# Design review: a nanobody against a Prosthecobacter XRE-family helix-turn-helix domain

Target sequence: MENPSQIDPRERAIVLALKAERERQGISAAQLAREIKISRNTIPNLERNEARPTLWVLLKICDGLKINLKELM

Starting nanobody (VHH) sequence: QWQLVESGGGLVQAGGSLRLSCTASGFTISSNTMGWYRQTAGNEREWVAFIFSSGLIAYADSVKGRFTISRDNAKNTVYLQMNSLKPEDTAVYYCAALAPSAGERDHWGQGTPVTVSS

Co-folded model of the target and the binder:
Amino acid sequence: MENPSQIDPRERAIVLALKAERERQGISAAQLAREIKISRNTIPNLERNEARPTLWVLLKICDGLKINLKELM
Amino acid sequence: QWQLVESGGGLVQAGGSLRLSCTASGFTISSNTMGWYRQTAGNEREWVAFIFSSGLIAYADSVKGRFTISRDNAKNTVYLQMNSLKPEDTAVYYCAALAPSAGERDHWGQGTPVTVSS
């Protein structure tokens, strides 16, 4: 398992930017998870830094928020 | 050759404000994710704020609501406005331009020290 302190800080920044965009759109984490058909706990765990995102999950969240992941690159 | 030069650091009392500046030469900041990091003695560098090329912004929880990142593309400069400073904010602050593509290098500034006295 990699040391968490060696994770590229962009990973955490992307999650927090998606959280900010979700909040701007007025969508709860539970509502977004339901709309994109992922576990109810996935988005809260990411936002609380209790799990690391996978590319798949990031793409699903971007789809639900109607943004392109390249906007965060 | 690419450079990032930070300025605006110094000594300030708790509750005070500072504005850090980071001016790029040799490349255009508008095409890059720009960020601020900080480091205290004996610790790893921690990120503080990012502004993405799209304009999206993210802050570390410890500074959210107190710090504001912005950029001025005409001056090729990124700013970090630091308000309501606490002694825990004492660190060397670094500006970074994160590589947009694999195989390219991130660029870092030299750092500007900030000391917040109680």

The target was the XRE-family helix-turn-helix domain of a DNA-binding transcriptional regulator from Prosthecobacter. The site combined a helical face, running from target Pro9 and Arg10 through Ala13 to Ala17, with target Glu71, Leu72 and Met73 at the end of the chain. The starting nanobody covered the helix with framework Tyr37 and Trp47 and with Phe50, Phe52 and Ala58 of CDR2. Its Thr33, Ser54 and Leu56 met the C-terminal residues, while CDR3 reached target Arg10.

All structures and outcomes here were computed, and none was measured. Numbering is sequential along each chain and follows no antibody scheme. Residues belong to the binder unless marked as the target's.

## Design 1: I57R

The I57R variant was predicted to bind the target better than the starting design. This CDR2 position only grazed target Ala17, whether as isoleucine or arginine, so the contacts did not explain the gain. A charged side chain may simply suit a position at the rim of the interface. The substitution was carried forward.

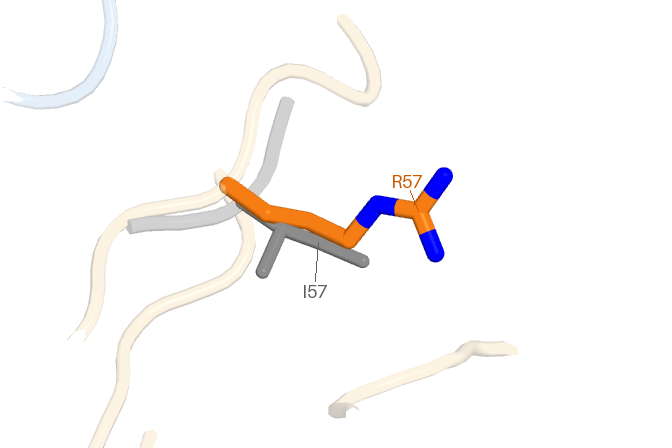
I57R, with the old side chain in gray and the new one in orange; target residues, blue in the close-ups, are too distant to be drawn here. Only one of the repeated predictions is pictured each time, with dashes for its possible hydrogen bonds; the text follows the consensus of the predictions, so the two can differ.

## Design 2: L98W+A99E

In silico, the affinity of L98W+A99E was on par with the best design so far. In CDR3, Trp98 lay against target Arg10 as leucine had. Ala99 had brushed the same arginine, but Glu99 made no lasting contact despite its complementary charge. The larger ring and added acid together offered no evident benefit, and neither was kept.

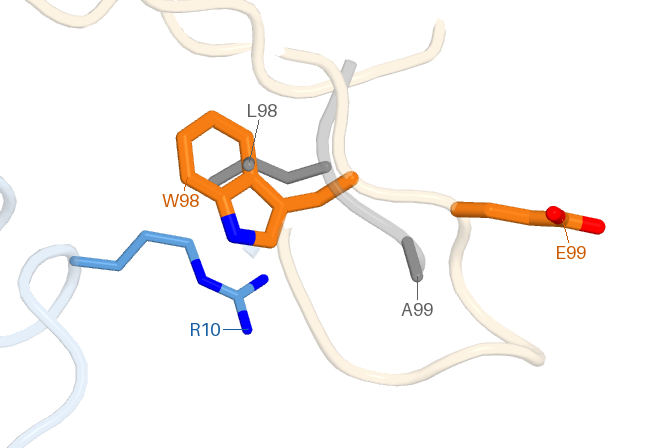
L98W+A99E beside target Arg10.

## Design 3: F52Y+L98S

In this model, F52Y+L98S appeared to bind less well than the best design so far. Phe52 had occupied a hydrophobic patch formed by target Ala13, Ile14, Ala17 and Leu72, and Leu98 had rested against target Arg10. The variant could not be placed reliably. A tyrosine hydroxyl may be costly to bury in that patch, but its effect could not be separated from the loss of Leu98. Both substitutions were dropped.

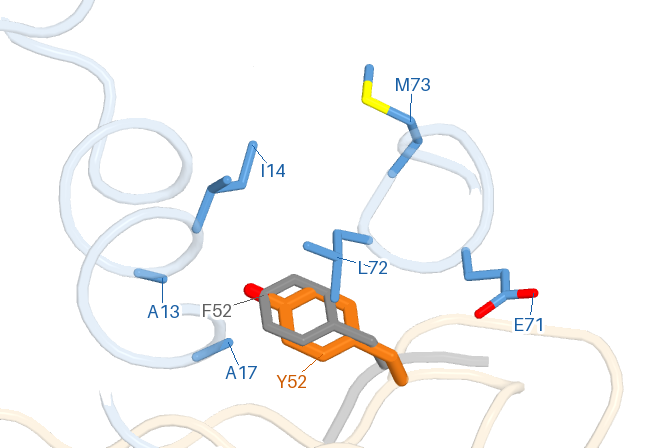
F52Y among target Ala13, Ile14, Ala17 and Glu71 to Met73.

## Design 4: T33L+S53R

With T33L+S53R, predicted affinity was gained over the best design so far. In CDR1, Thr33 had hydrogen-bonded to the backbone of target Met73, whereas Leu33 leaned on target Arg10. In CDR2, Ser53 had bonded to the backbone of target Glu71. Arg53 lay against that glutamate, paired with it backbone to backbone, and also bonded to the backbone of target Lys70.

Leucine plausibly suited the aliphatic stem of target Arg10, while the long Arg53 could reach more of the C-terminal segment. Their shares of the gain were not separated, and both were carried forward with I57R.

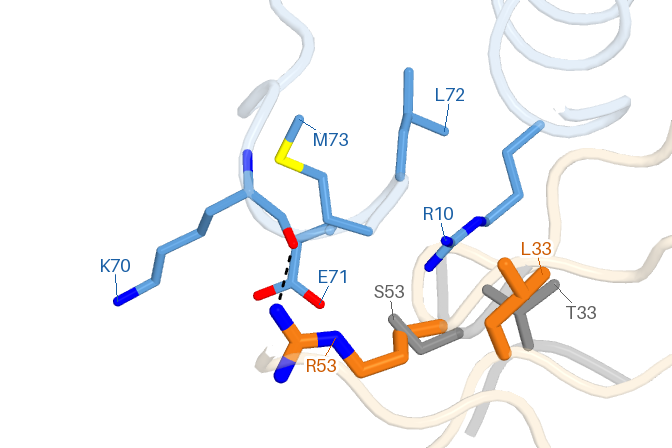
T33L+S53R with target Arg10 and Lys70 to Met73.

## Design 5: L33I+R57T

The L33I+R57T variant was predicted to bind far worse than the best design so far. Ile33 still met target Arg10, while Thr57 lost the light touch on target Ala17. The binder shifted: Trp47 came away from target Pro9 and Ala13, and Phe50 from target Pro9. New contacts, including a salt bridge from Asp61 to target Lys19, apparently did not make up for the poorer aromatic cover of the helix. Either substitution could have caused the shift, and neither was kept.

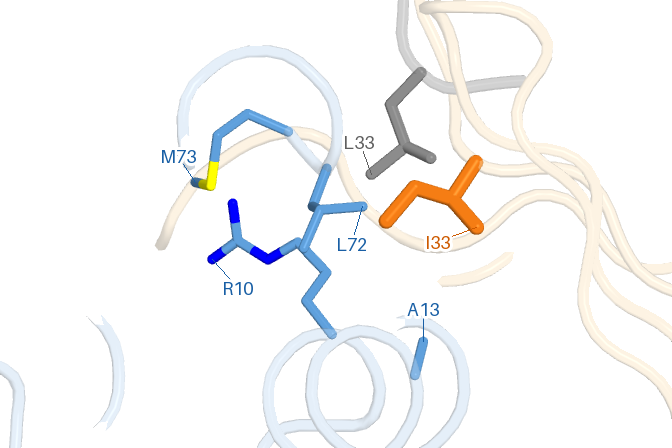
L33I with target Arg10, Ala13, Leu72 and Met73.

## Design 6: F50V+Y59F

The computed affinity of F50V+Y59F declined sharply relative to the best design so far. Phe50 had spanned target Pro9, Arg10 and Ala13, whereas Tyr59 had only skimmed target Leu16. No dependable binding geometry emerged, and the pair was discarded. Valine cannot cover the area of a phenyl ring, which made F50V the likelier cause, although it was not tested alone.

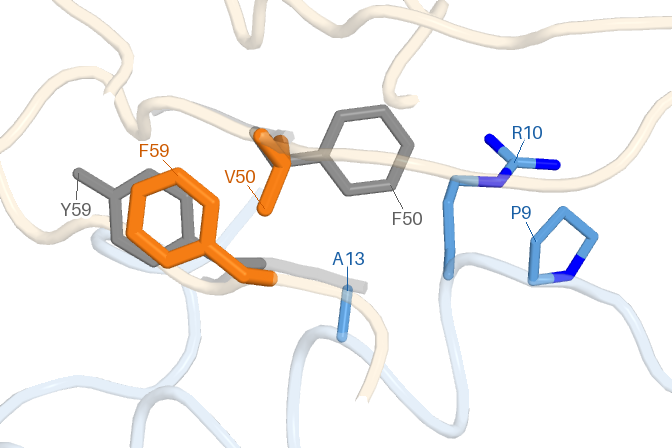
F50V+Y59F with target Pro9, Arg10 and Ala13.

## Design 7: L33V+L56N

In this model, L33V+L56N appeared to leave the nanobody a much weaker binder than the best design so far. Leu33 had contacted target Arg10, and Leu56 in CDR2 had nestled among target Glu21, Ile67 and Leu72. The variant's placement was too uncertain to assign new contacts. Shortening one leucine and making the other polar probably removed useful nonpolar surface. Both leucines stayed.

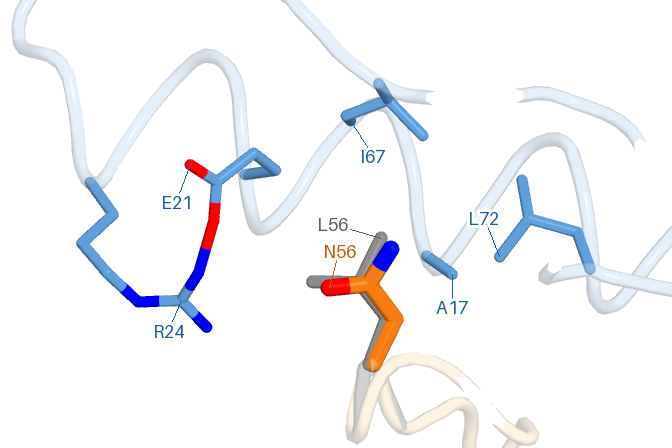
L56N, laid onto the earlier design's pose, with target Ala17, Glu21, Arg24, Ile67 and Leu72.

## Design 8: F50E+R53Y

As a result of F50E+R53Y, much of the predicted affinity of the best design so far was lost. Phe50 had covered target Pro9, Arg10 and Ala13, and Arg53 had held the backbone of target Lys70 and Glu71. The new complex could not be modelled with confidence. Even with target Arg10 nearby, burying a carboxylate in place of a ring was probably costly, though Tyr53 may also have contributed. Neither was kept.

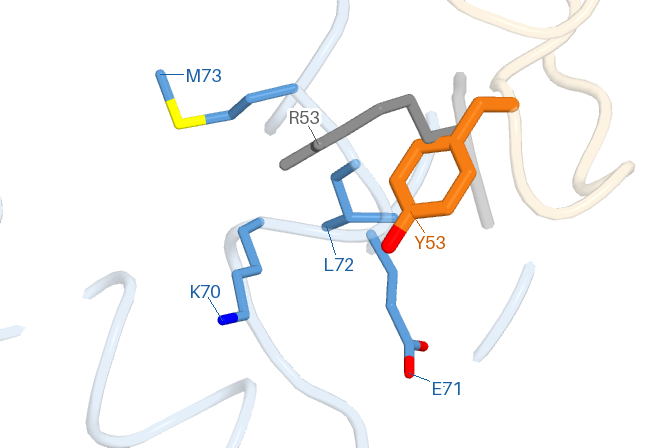
R53Y beside target Lys70, Glu71, Leu72 and Met73.

## Design 9: L33Q+L56I

The L33Q+L56I variant was expected to bind far worse than the best design so far. Gln33 left target Arg10 to lie against target Met73 and bond to its backbone. Ile56 retained target Leu72 but lost target Glu21 and Ile67. Elsewhere, Arg53 lost its bonds to target Lys70 and Glu71, and Phe52 parted from target Ala17.

The gains, among them a salt bridge from Asp61 to target Arg12, did not rescue the design, and it was set aside. A polar residue may be a poor replacement for Leu33, but the pair did not isolate that effect.

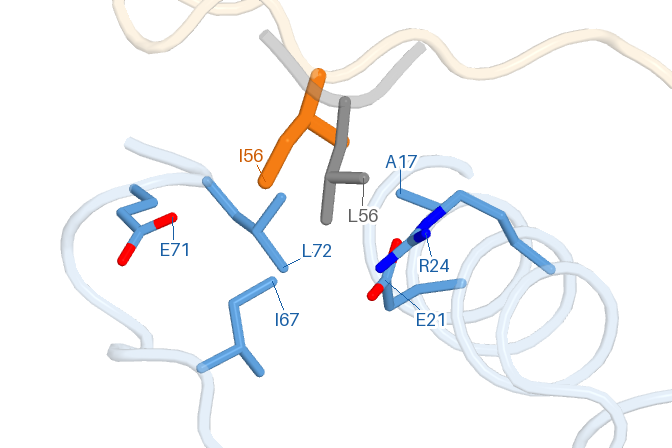
L56I with target Ala17, Glu21, Arg24, Ile67, Glu71 and Leu72.

## Design 10: I29V

In silico, the affinity of I29V matched that of the best design so far. Neither side chain at this CDR1 position engaged the target consistently, so removing a methyl group presumably mattered little. Ala58 picked up a contact with target Ala17 without evident benefit, and Ile29 was retained.

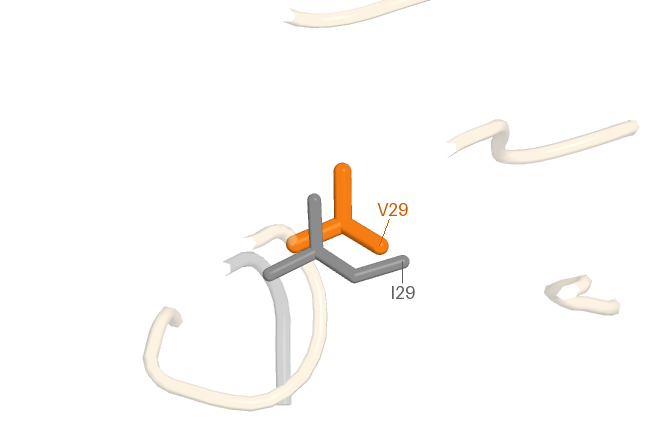
I29V, with no target residue near enough to be drawn.

## Design 11: R53Q+L56F

In this model, R53Q+L56F appeared to bind much more weakly than the best design so far. Phe56 reached target Glu21, Ile67 and Leu72 just as leucine had. Gln53, however, gave up the bonds to target Lys70 and Glu71 and only brushed target Met73. Ser54 exchanged its backbone pairing with target Glu71 for another hydrogen bond to that backbone. The contacts pointed to the loss of Arg53, although crowding by Phe56 remained possible. The pair was dropped.

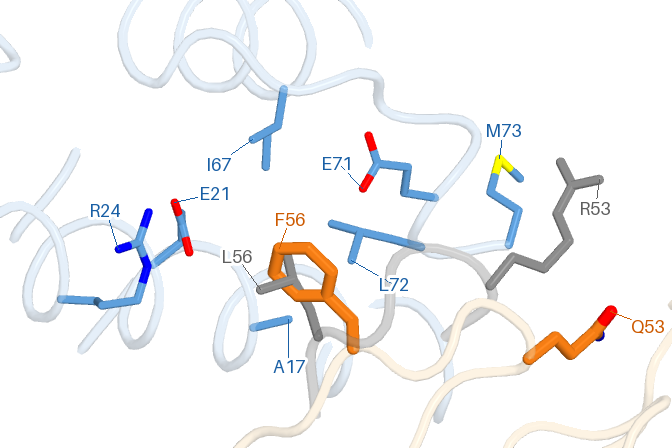
R53Q+L56F with nearby target residues, including Glu21, Ile67 and Glu71 to Met73.

## Design 12: L98M

With L98M, predicted affinity was neither gained nor lost against the best design so far. Leu98 had rested on target Arg10, while Met98 found no stable partner on the target. That this carried no clear cost suggested the CDR3 contact contributed little. Leu98 stayed.

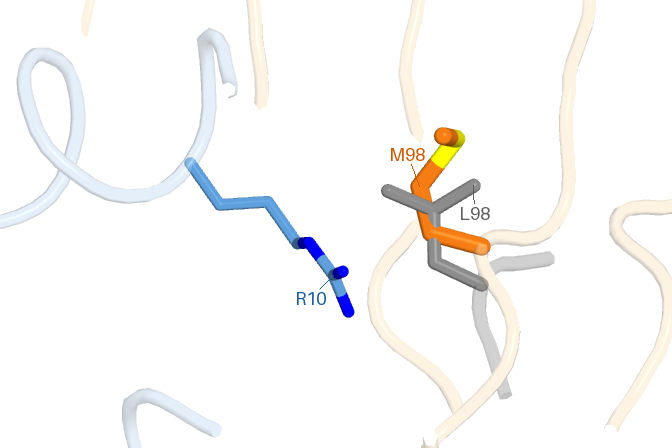
L98M near target Arg10.

## Design 13: R53L

The R53L variant was predicted to bind worse than the best design so far. Leu53 settled against target Met73, replacing arginine's hydrogen bonds to target Lys70 and Glu71. Ser54 gained a bond to the backbone of target Glu71, while Leu56 lost touch with target Glu21. This single substitution supported keeping Arg53, probably because exposed backbone is better served by hydrogen bonding than by nonpolar contact alone.

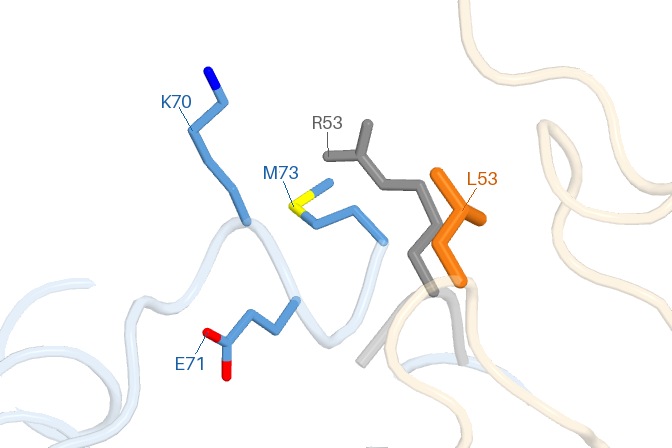
R53L with target Lys70, Glu71 and Met73.

## Design 14: L56V+Y59H

The computed affinity of L56V+Y59H was level with the best design so far. Val56 kept target Leu72 but lost target Glu21 and Ile67, and His59 skimmed target Leu16 as tyrosine had. Arg53 traded its bonds to target Lys70 and Glu71 for backbone pairing with target Met73. Phe52 exchanged target Ala17 for Met73, and Ser54 bonded to the backbone of target Glu71.

A smaller hydrophobic residue at 56 thus seemed tolerable, at least alongside His59, and the target's C-terminus could apparently be held in more than one way. The pair was not adopted.

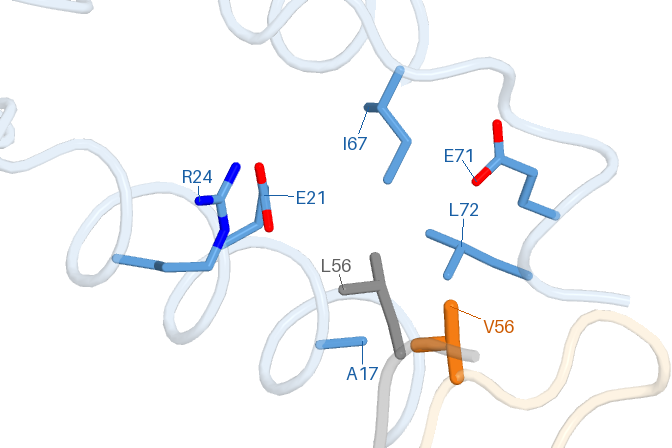
L56V with target Ala17, Glu21, Arg24, Ile67, Glu71 and Leu72.

## Design 15: L56E+R57Y

In this model, L56E+R57Y appeared to leave binding far poorer than in the best design so far. Leu56 had sat among target Glu21, Ile67 and Leu72, with Arg57 just reaching target Ala17. The variant had no trustworthy placement. An acid at 56 would face both hydrophobic side chains and a like charge, a plausible cause, although Tyr57 could not be excluded. Neither was kept.

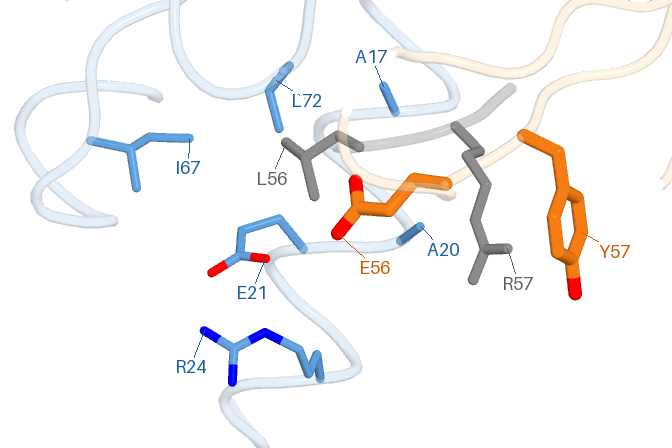
L56E+R57Y with target Ala17, Ala20, Glu21, Arg24, Ile67 and Leu72.

## Design 16: F52R+A58V

F52R+A58V brought a large loss of predicted affinity relative to the best design so far. Phe52 had covered target Ala13, Ile14, Ala17 and Leu72, and Ala58 had lain against target Ala13. How the variant would sit was unresolved. Arginine would bring charge into a nonpolar patch, and valine might crowd the helix. Either could account for the result, and both were rejected.

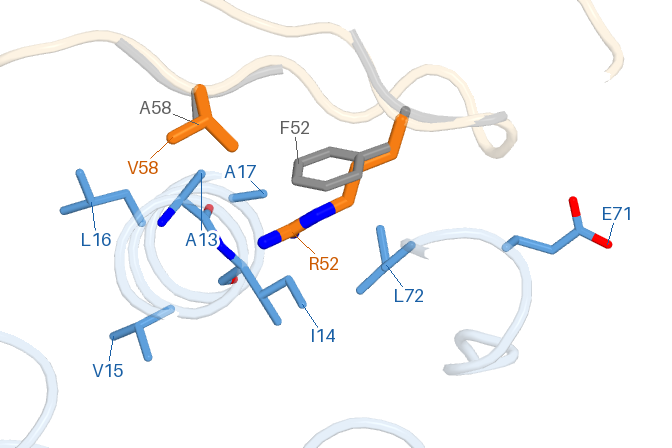
F52R+A58V, laid onto the earlier design's pose, with target Ala13 to Ala17, Glu71 and Leu72.

## Design 17: L33G

The L33G variant was predicted to bind far worse than the best design so far. It removed the side chain that had leaned on target Arg10, and no reliable complex was obtained. As a lone substitution, it showed that position 33 mattered in its own right, perhaps through both packing and the extra flexibility glycine would give CDR1. Leu33 was retained.

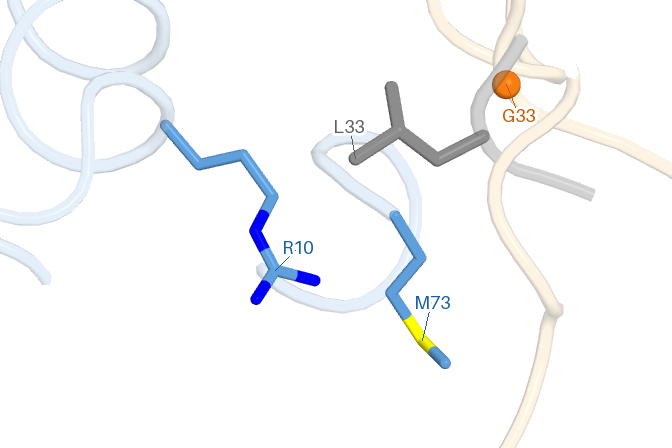
L33G with target Arg10 and Met73.

## Design 18: Y59V+R105P

In silico, the affinity of Y59V+R105P improved over the best design so far. Val59 touched target Leu16 as lightly as tyrosine had, and position 105 in CDR3 made no persistent contact as either arginine or proline. Elsewhere, Arg53 left target Lys70 and Glu71 to lie against target Met73 and pair with its backbone, and Phe52 also reached that methionine.

A similar rearrangement had brought no gain in design 14, so the contacts did not fully explain this one. An indirect effect on loop shape was possible. Both substitutions were carried forward.

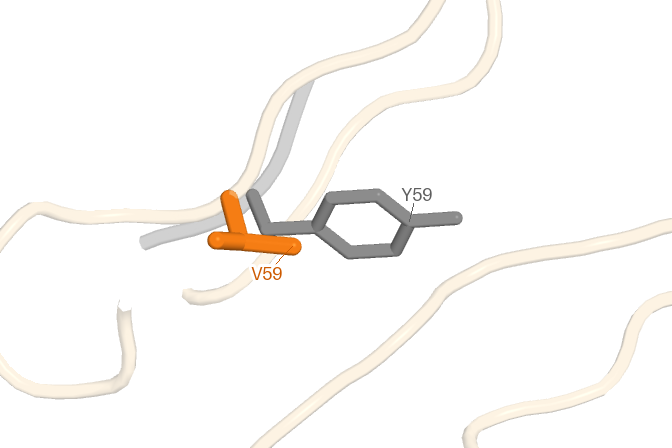
Y59V, with no target residue close enough to be drawn.

## Design 19: L56G

In this model, L56G appeared to leave the nanobody far worse at binding than the best design so far. Leu56 had by then been lying against target Glu71 and Leu72, and glycine maintained neither contact. An added hydrogen bond from Arg53 to the backbone of target Met73 did not compensate. Taken with the tolerated valine in design 14, this suggested that position 56 needed some hydrophobic bulk against target Leu72. Leu56 stayed.

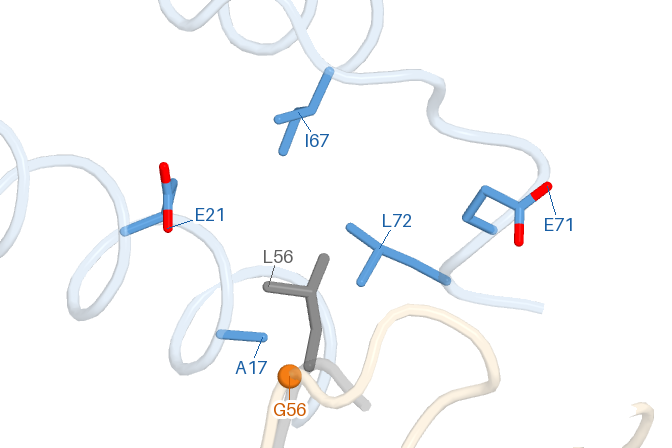
L56G with target Ala17, Glu21, Ile67, Glu71 and Leu72.

## The final design

The best design overall was design 18, which carried T33L+S53R+I57R+Y59V+R105P relative to the start.

Final sequence: QWQLVESGGGLVQAGGSLRLSCTASGFTISSNLMGWYRQTAGNEREWVAFIFRSGLRAVADSVKGRFTISRDNAKNTVYLQMNSLKPEDTAVYYCAALAPSAGEPDHWGQGTPVTVSS

It was predicted to bind far better than the starting nanobody, with moderate confidence in the modelled interface. At the rim, framework Asp61 formed a salt bridge with target Arg12, while Lys64 sat near the like charge of target Lys19, a possible liability that went untested.

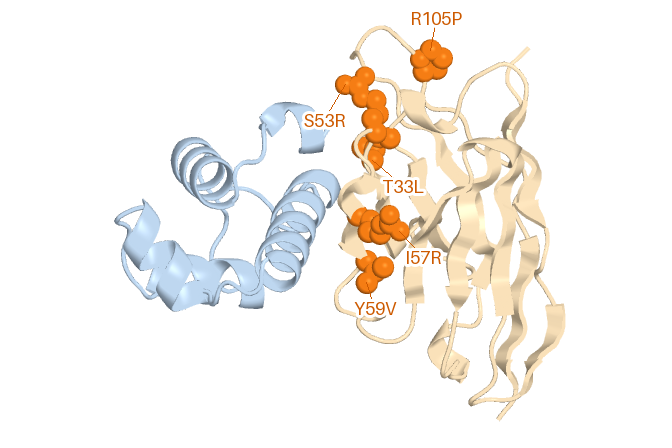
The final complex, with the target in pale blue, the binder in pale orange and the side chains that differ from the start as orange spheres.

## What this target wants from a binder

The predictions favored aromatic cover of the target helix. Tyr37, Trp47 and Phe50 gathered around target Pro9, the latter two extending to target Ala13, while Phe52 bridged the helix and target Leu72 and Met73. The small Ala58 fitted alongside. Every design that changed Phe50, Phe52 or Ala58 fared worse, although each carried a second substitution. Tyr37 and Trp47 were never varied.

Around that core, the predictions favored leucine at 33 against target Arg10, arginine at 53 along the target's C-terminal backbone, and an aliphatic residue at 56 against target Leu72, with leucine the best supported. Arg57 helped on its own and Val59 with Pro105 helped as a pair, all with little direct contact. Positions 29, 98 and 99 tolerated some changes but offered no gain.

The changes to avoid, on these predictions, were charged or more polar side chains at 50, 52 and 56, a small residue at 50, glycine at 33 or 56, and replacement of Leu33 or Arg53, even conservatively. New salt bridges at the rim did not rescue designs that had lost packing on the helix.